Side-chain substitutions in a minibinder against holo-[acyl-carrier-protein] synthase

The site on holo-[acyl-carrier-protein] synthase from Alphaproteobacteria posed a mixed chemical problem. Its helices presented aromatic rings among lysines, while its strands placed serines and asparagines beside aliphatic side chains. An 86-residue minibinder had to cover both surfaces, paying for any polar group it removed from water. All structures and binding effects described here came from computational prediction, and none from laboratory measurement.

Target sequence: MILGTGIDLLKISRVKKVHDKYGELFEKKILSEDEIKKKTKISLTANKLAKFFATKEAFVKALGSGFTKNISFKDISLKNKLNGKPYIILSDRVQKYLYKKTPRGYKPIINISISDEKDYVVSNVIISFLKK

Starting binder sequence: MRLTPLEREIFRELRGGREPPDPIQGEDVAFPPEMIGPLNDYIVRQLREMARRARDDDEALDRALDRYEAELPRFLRELDRDARRQ

In the starting model, binder helix 1 lay against the target's helices, helix 2 crossed its strands, and helix 3 ran alongside target Ile7 and Leu9. This design was the first running best, and every substitution was made in the binder.

The Val44Trp/Leu65Asn variant looked like a worse binder than the running best in the prediction. Val44 had rested against target Ser113 and Val122, and Leu65 against target Leu9. The variant could not be placed reliably. Crowding by tryptophan or loss of a nonpolar contact to asparagine could each have been responsible.

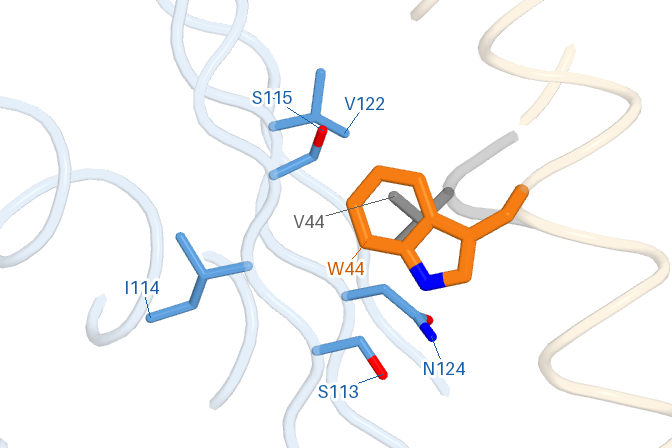
Val44Trp near target Ser113, Val122 and Asn124, with the old side chain gray, the new one orange and target residues blue. Each close-up shows one of several predicted models, with close polar atoms joined by dashes; some don't hold up in repeat predictions, and the text doesn't count them.

Predicted affinity following Phe11Leu/Pro23Asp turned out lower. Phe11 had sat among target Ile30, Phe53 and Phe73, and loop residue Pro23 against target Lys61 and Gly64. No dependable pose emerged. Leucine may have underfilled the aromatic pocket, although the loop substitution could also have contributed.

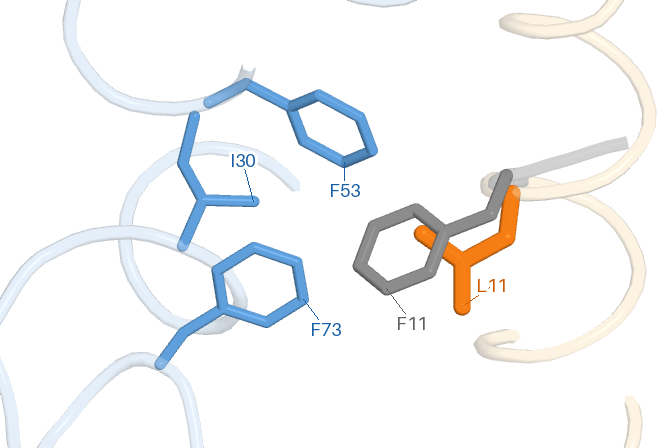
Phe11Leu with target Ile30, Phe53 and Phe73.

In the Ile10Leu/Pro21Val variant, modelled recognition of the target was intact, and the running best stayed. Leu10 kept isoleucine's contact with target Tyr22 but exchanged target Phe26 for Val18. Val21 only grazed target Lys61, on which proline had leaned. Trading one nonpolar contact for another apparently changed little.

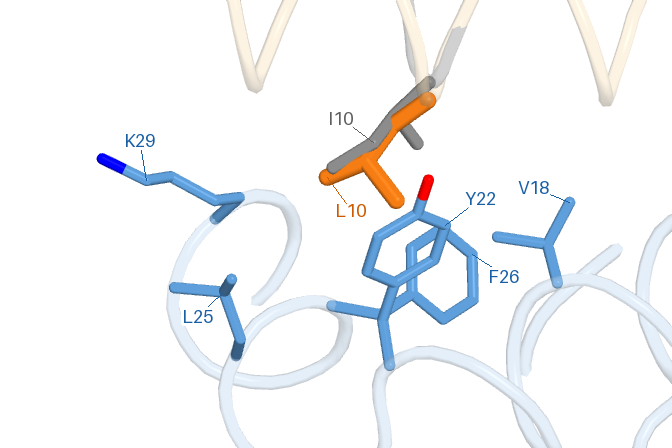
Ile10Leu with target Val18, Tyr22 and Phe26.

With Glu9Thr made, the binder was predicted to bind worse. Glu9, in helix 1, had only brushed target Tyr22, and the variant's placement was uncertain, so the contacts did not explain the result. Threonine's branched side chain suits helices poorly, which offered one possible cause.

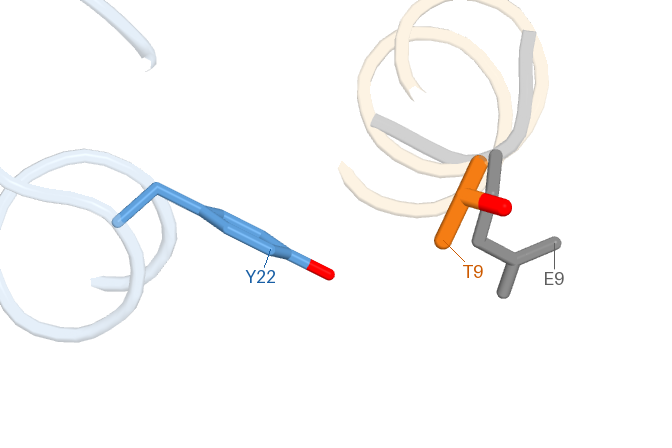
Glu9Thr beside target Tyr22.

After Ala51Phe/Leu61Arg, affinity was expected to stay about the same, and neither substitution was kept. Ala51 had touched target Tyr120, whereas Phe51 reached target Leu9 and Val122, and binder Leu47 lost contact with the latter. Arg61 retained leucine's contacts with target Leu9 and Tyr120 but brought positive charge near target Arg14. Gains and costs may have cancelled.

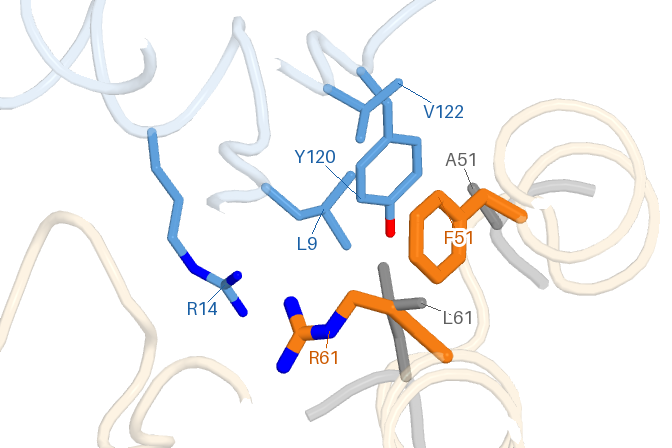
Ala51Phe/Leu61Arg with target Leu9, Arg14, Tyr120 and Val122.

Once the binder acquired Pro23His/Ile24His, the computed complex was about as stable as before. Position 23 moved from target Lys61 and Gly64 to Ser65, and position 24 from target Thr5 to Lys61. The loop seemed able to find alternative partners without net benefit, and the starting design remained the running best.

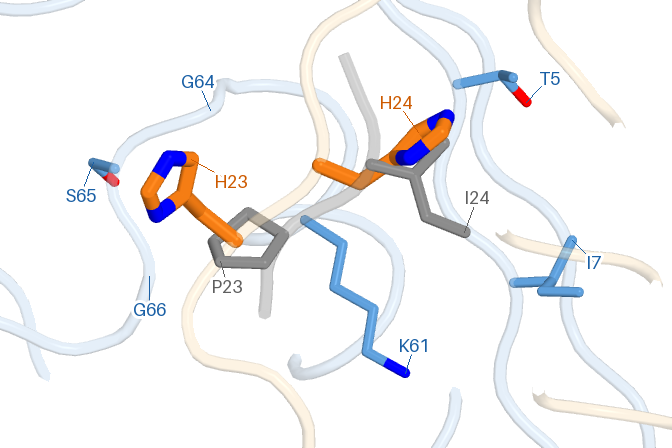
Pro23His/Ile24His with target Thr5, Lys61, Gly64 and Ser65.

The Asn40His/Leu61Val design was modelled as a worse binder than the running best. Asn40 had hydrogen-bonded to target Asn124 and the backbone of target Asn111, while Leu61 had covered target Leu9 and Tyr120. The new arrangement was unresolved. A rigid imidazole might have missed the amide's bonding geometry, and valine might have fallen short of leucine's partners.

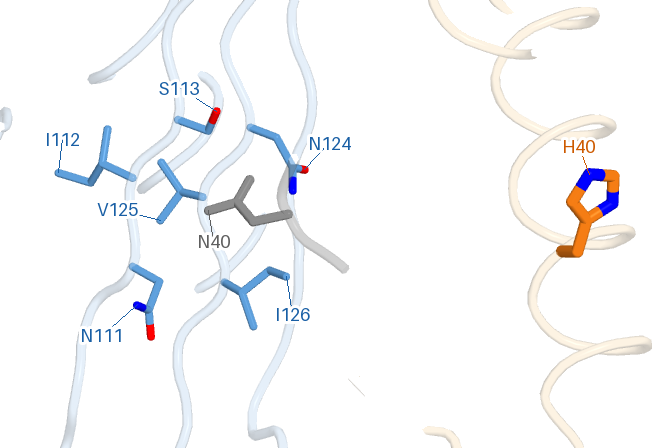
Asn40His, overlaid on the earlier design's pose, with target Asn111, Ser113 and Asn124.

Computed affinity following Asn40Glu/Val44Ala came out lower, with no trustworthy pose. Unlike asparagine, a charged glutamate side chain cannot donate hydrogen bonds, so it plausibly fitted poorly beside target Asn111 and Asn124. Alanine also offered less surface where valine had met target Ser113 and Val122. The two effects could not be separated.

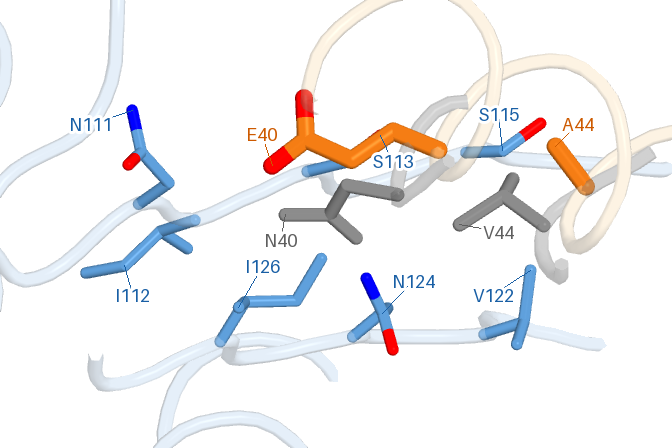
Asn40Glu/Val44Ala with target Asn111, Ser113, Val122 and Asn124.

In the Glu7Tyr variant, predicted recognition of the target was poorer. Glu7 had lain along target Lys29 and formed a salt bridge with it. Tyrosine's position could not be established, but a neutral ring cannot supply that charge pairing, which suggested that the acid mattered.

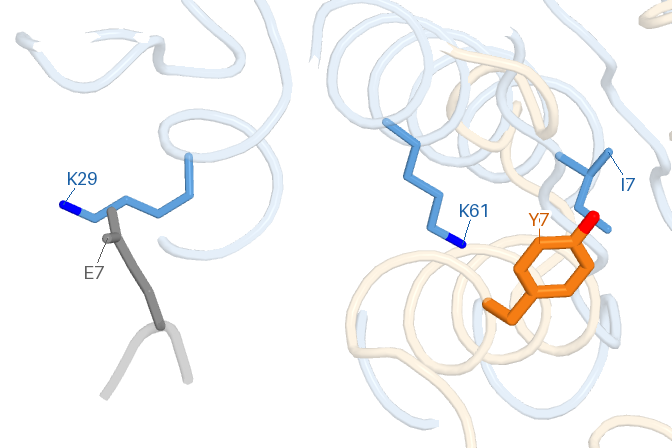
Glu7Tyr, overlaid on the earlier design's pose, with target Ile7, Lys29 and Lys61.

With Ile10Met/Ala30Thr made, the binder was predicted to bind better, and this design became the running best. Met10 kept isoleucine's contacts with target Tyr22 and Phe26 and added target Val18, Leu25 and Lys29. Loop position 30 had no consistent partner before or after, and binder Arg48 lost its salt bridge to target Glu117. Flexible methionine spreading across the helical patch seemed the likelier source of the gain, although it was never tested alone.

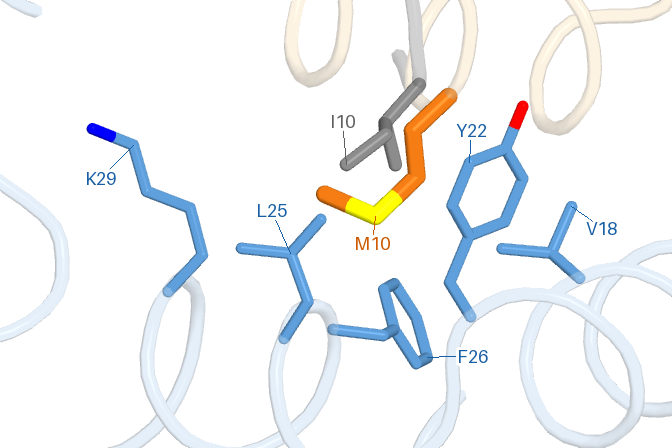
Ile10Met with target Val18, Tyr22, Leu25, Phe26 and Lys29.

After Ile36Gln, affinity was expected to decrease. Ile36, early in helix 2, had nestled against target Asn111 and Ile126, and the variant gave no reliable geometry. A polar amide was probably a poor replacement for hydrocarbon against the target's isoleucine.

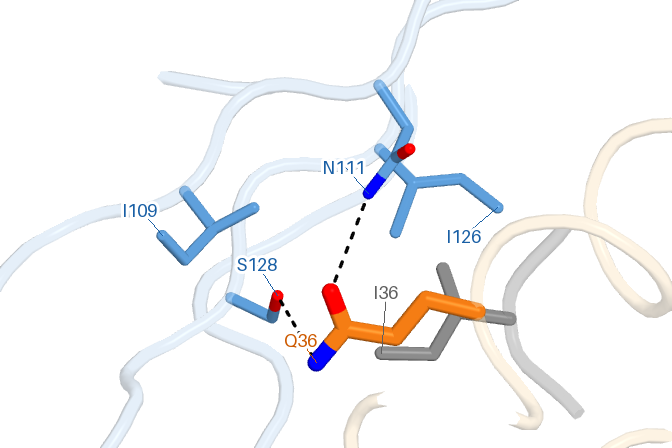
Ile36Gln with target Ile109, Asn111 and Ile126.

Once the binder acquired Ile24Asp/Asn40Pro, the modelled complex was far less stable, and its arrangement was uncertain. Ile24 had only skimmed target Thr5 and Lys61, whereas Asn40 had hydrogen-bonded to target Asn111 and Asn124. Proline removes that amide and tends to distort a helix, making it the stronger suspect, though aspartate could have added to the loss.

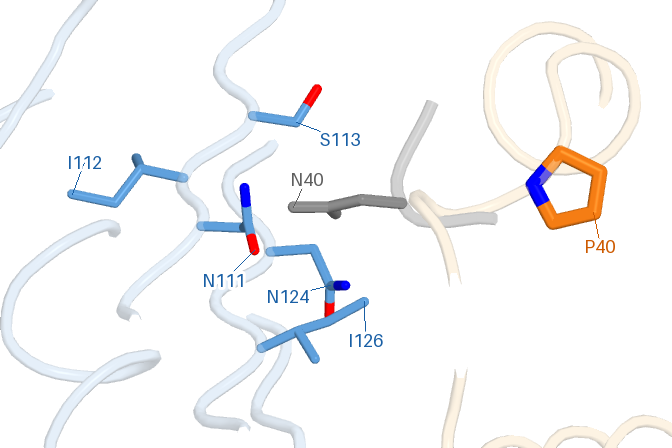
Asn40Pro, overlaid on the earlier design's pose, with target Asn111, Ser113 and Asn124.

The Leu47Met/Asp58Gln variant looked like a worse binder than the running best in the model. Met47 preserved leucine's contacts with target Ile7 and Val122, though binder Val44 lost touch with the latter. Asp58 had formed salt bridges with target Lys11 and Arg14, while Gln58 scarcely reached the arginine. Losing the charge was a plausible cause, alongside disturbed packing.

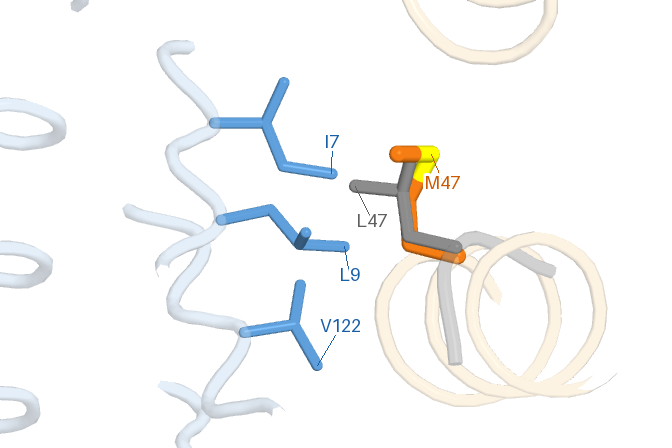
Leu47Met with target Ile7, Leu9 and Val122.

Predicted affinity following Asn40Gln turned out higher, and the substitution was carried forward. Gln40 kept the hydrogen bonds to target Asn111 and Asn124, and its packing shifted from target Ile126 toward Asn111 and Ile112. Binder Arg48 regained its salt bridge with target Glu117, while binder Asp41 and Val44 lost contact with target Ser113. The extra methylene may have let the same amide settle more comfortably against the strands.

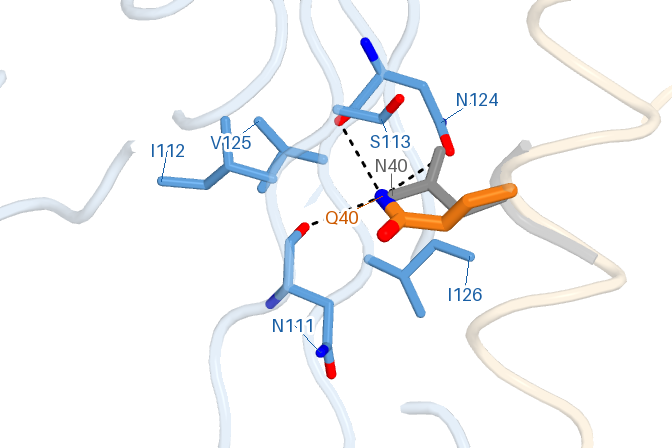
Asn40Gln with target Asn111, Ile112, Ser113 and Asn124.

In the Leu3Lys/Arg15Val variant, computed recognition of the target was poorer. Position 3 lost only a marginal contact with target Lys29. Arg15 had formed salt bridges with target Asp8 and Glu57, whereas Val15 touched target Phe53 and hydrogen-bonded through its backbone to target Arg14. Binder Arg18 picked up target Asp8, but binder Met1 left target Ser72 and Phe73. The new contacts apparently did not repay those lost.

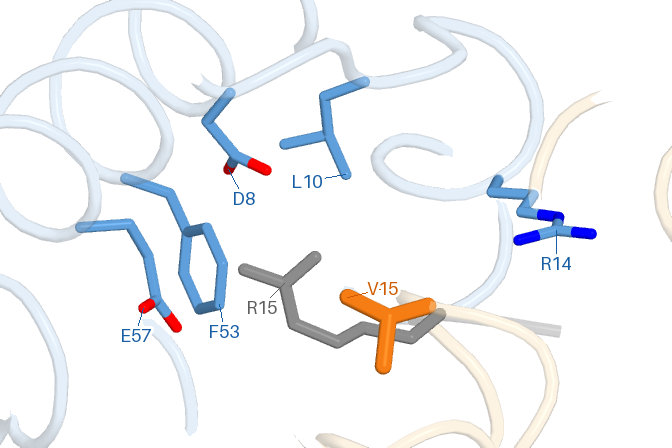
Arg15Val with target Asp8, Arg14, Phe53 and Glu57.

With Pro33Tyr/Leu47Val made, the binder was expected to bind worse. Tyr33 kept proline's contact with target Leu130 and added target Ile109. Val47 held target Ile7 and Val122 and gained target Leu9, which binder Leu61 relinquished. The contacts gave no clear explanation, since both substituted residues had gained neighbors.

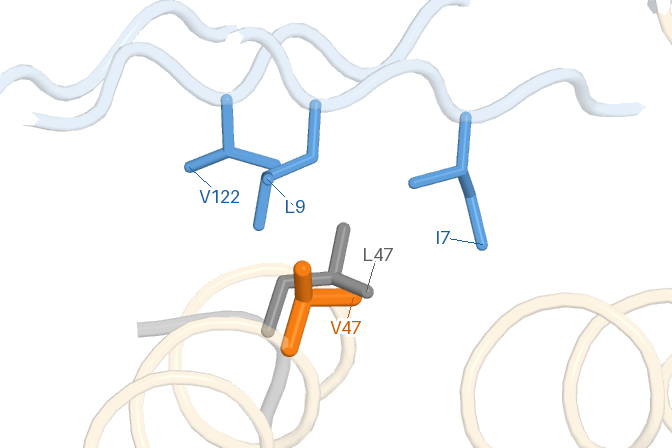
Leu47Val with target Ile7, Leu9 and Val122.

After Val29Met/Leu39Val, predicted affinity stayed about level, and the running best was retained. Met29 kept the backbone hydrogen bond with target Ile2 and also lay against that residue. Val39 largely withdrew from target Ile126, which leucine had covered. One small gain may have offset one small loss.

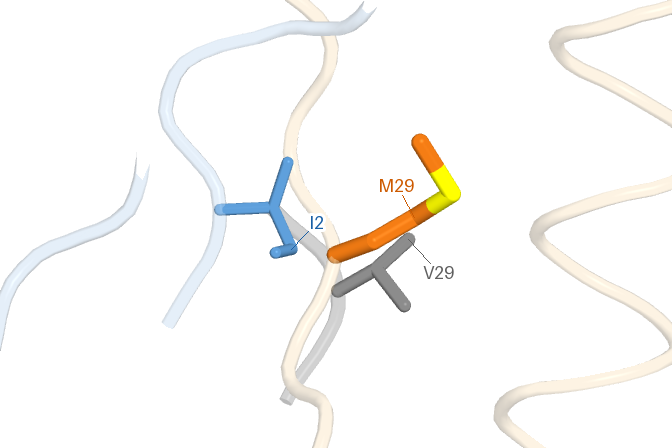
Val29Met beside target Ile2.

Once the binder acquired Leu14Ala/Phe31Leu, the computed complex was more stable, and this design became the running best. Ala14 gave up target Val15 but still met target Val18, Phe26 and Phe53. Leu31, like phenylalanine, touched target Ile2. Binder Arg18 replaced binder Arg15 as the partner of target Asp8, despite approaching target Arg14, and binder Pro21 reached target Glu57. Small, helix-favoring alanine may have let helix 1 seat differently, but neither substitution was isolated.

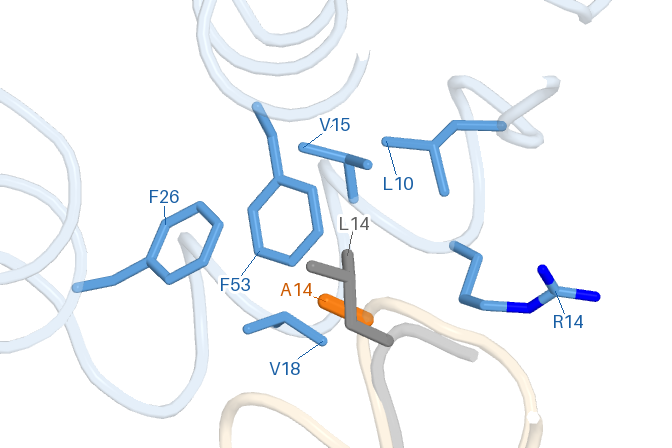
Leu14Ala with target Val15, Val18, Phe26 and Phe53.

The Gln40Met variant was predicted to be a far worse binder than the running best. Gln40 had hydrogen-bonded to target Asn111 and Asn124, whereas Met40 found no lasting partner. More distant contacts also disappeared, including that of binder Pro33 with target Leu130. Because methionine is similar in size to glutamine, the result pointed to the amide's hydrogen bonding as the important property.

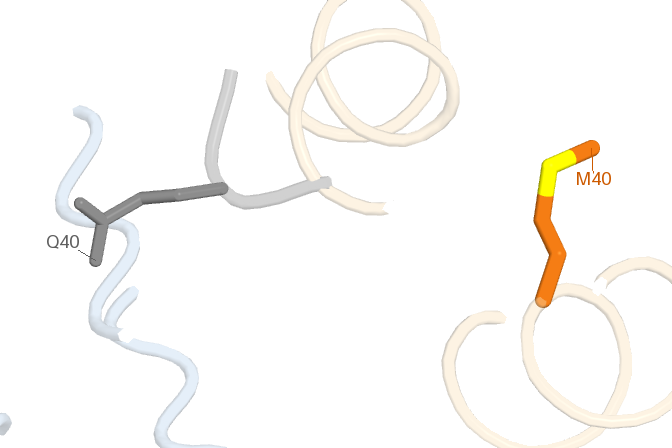
Gln40Met, with the earlier binder overlaid on the new pose.

The best design overall carried Ile10Met/Leu14Ala/Ala30Thr/Phe31Leu/Asn40Gln. It was predicted to bind far better than the start, with a confidently modelled interface.

Final binder sequence: MRLTPLEREMFREARGGREPPDPIQGEDVTLPPEMIGPLQDYIVRQLREMARRARDDDEALDRALDRYEAELPRFLRELDRDARRQ

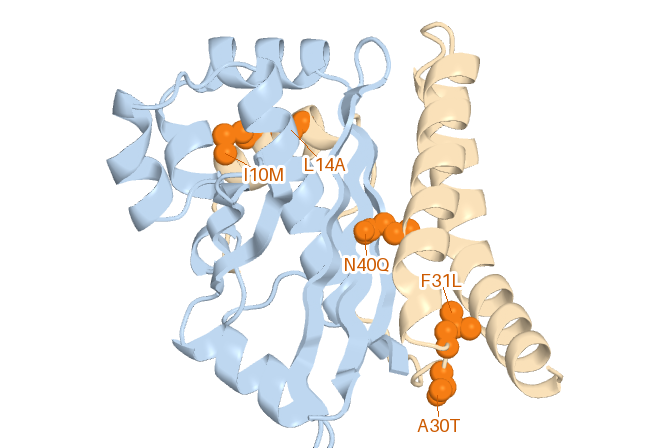
The whole final complex, with the target pale blue, the binder pale orange and side chains that differ from the start as orange spheres.

The predictions most clearly favored a neutral amide at binder position 40, glutamine over asparagine, bonded to target Asn111 and Asn124. Methionine there was strongly disfavored, and designs containing histidine, glutamate or proline also fell behind, each with a second substitution. Around this polar anchor, the models favored nonpolar cover of the strands by binder Ile36 and, on evidence from paired substitutions, Val44, Leu47 and Leu65.

Against the target's helices, the preferred binder combined flexible Met10, aromatic Phe11 and small Ala14. It also kept complementary charges: binder Glu7 for target Lys29, binder Arg15 for target Glu57, and binder Asp58 for target Lys11 and Arg14. Binder loop positions 21, 23, 24 and 29 tolerated some variation, although designs with aspartate at 23 or 24 ranked lower. The predictions argued against neutralizing those salt bridges, placing threonine at binder position 9 or glutamine at 36, and above all giving up the amide at 40.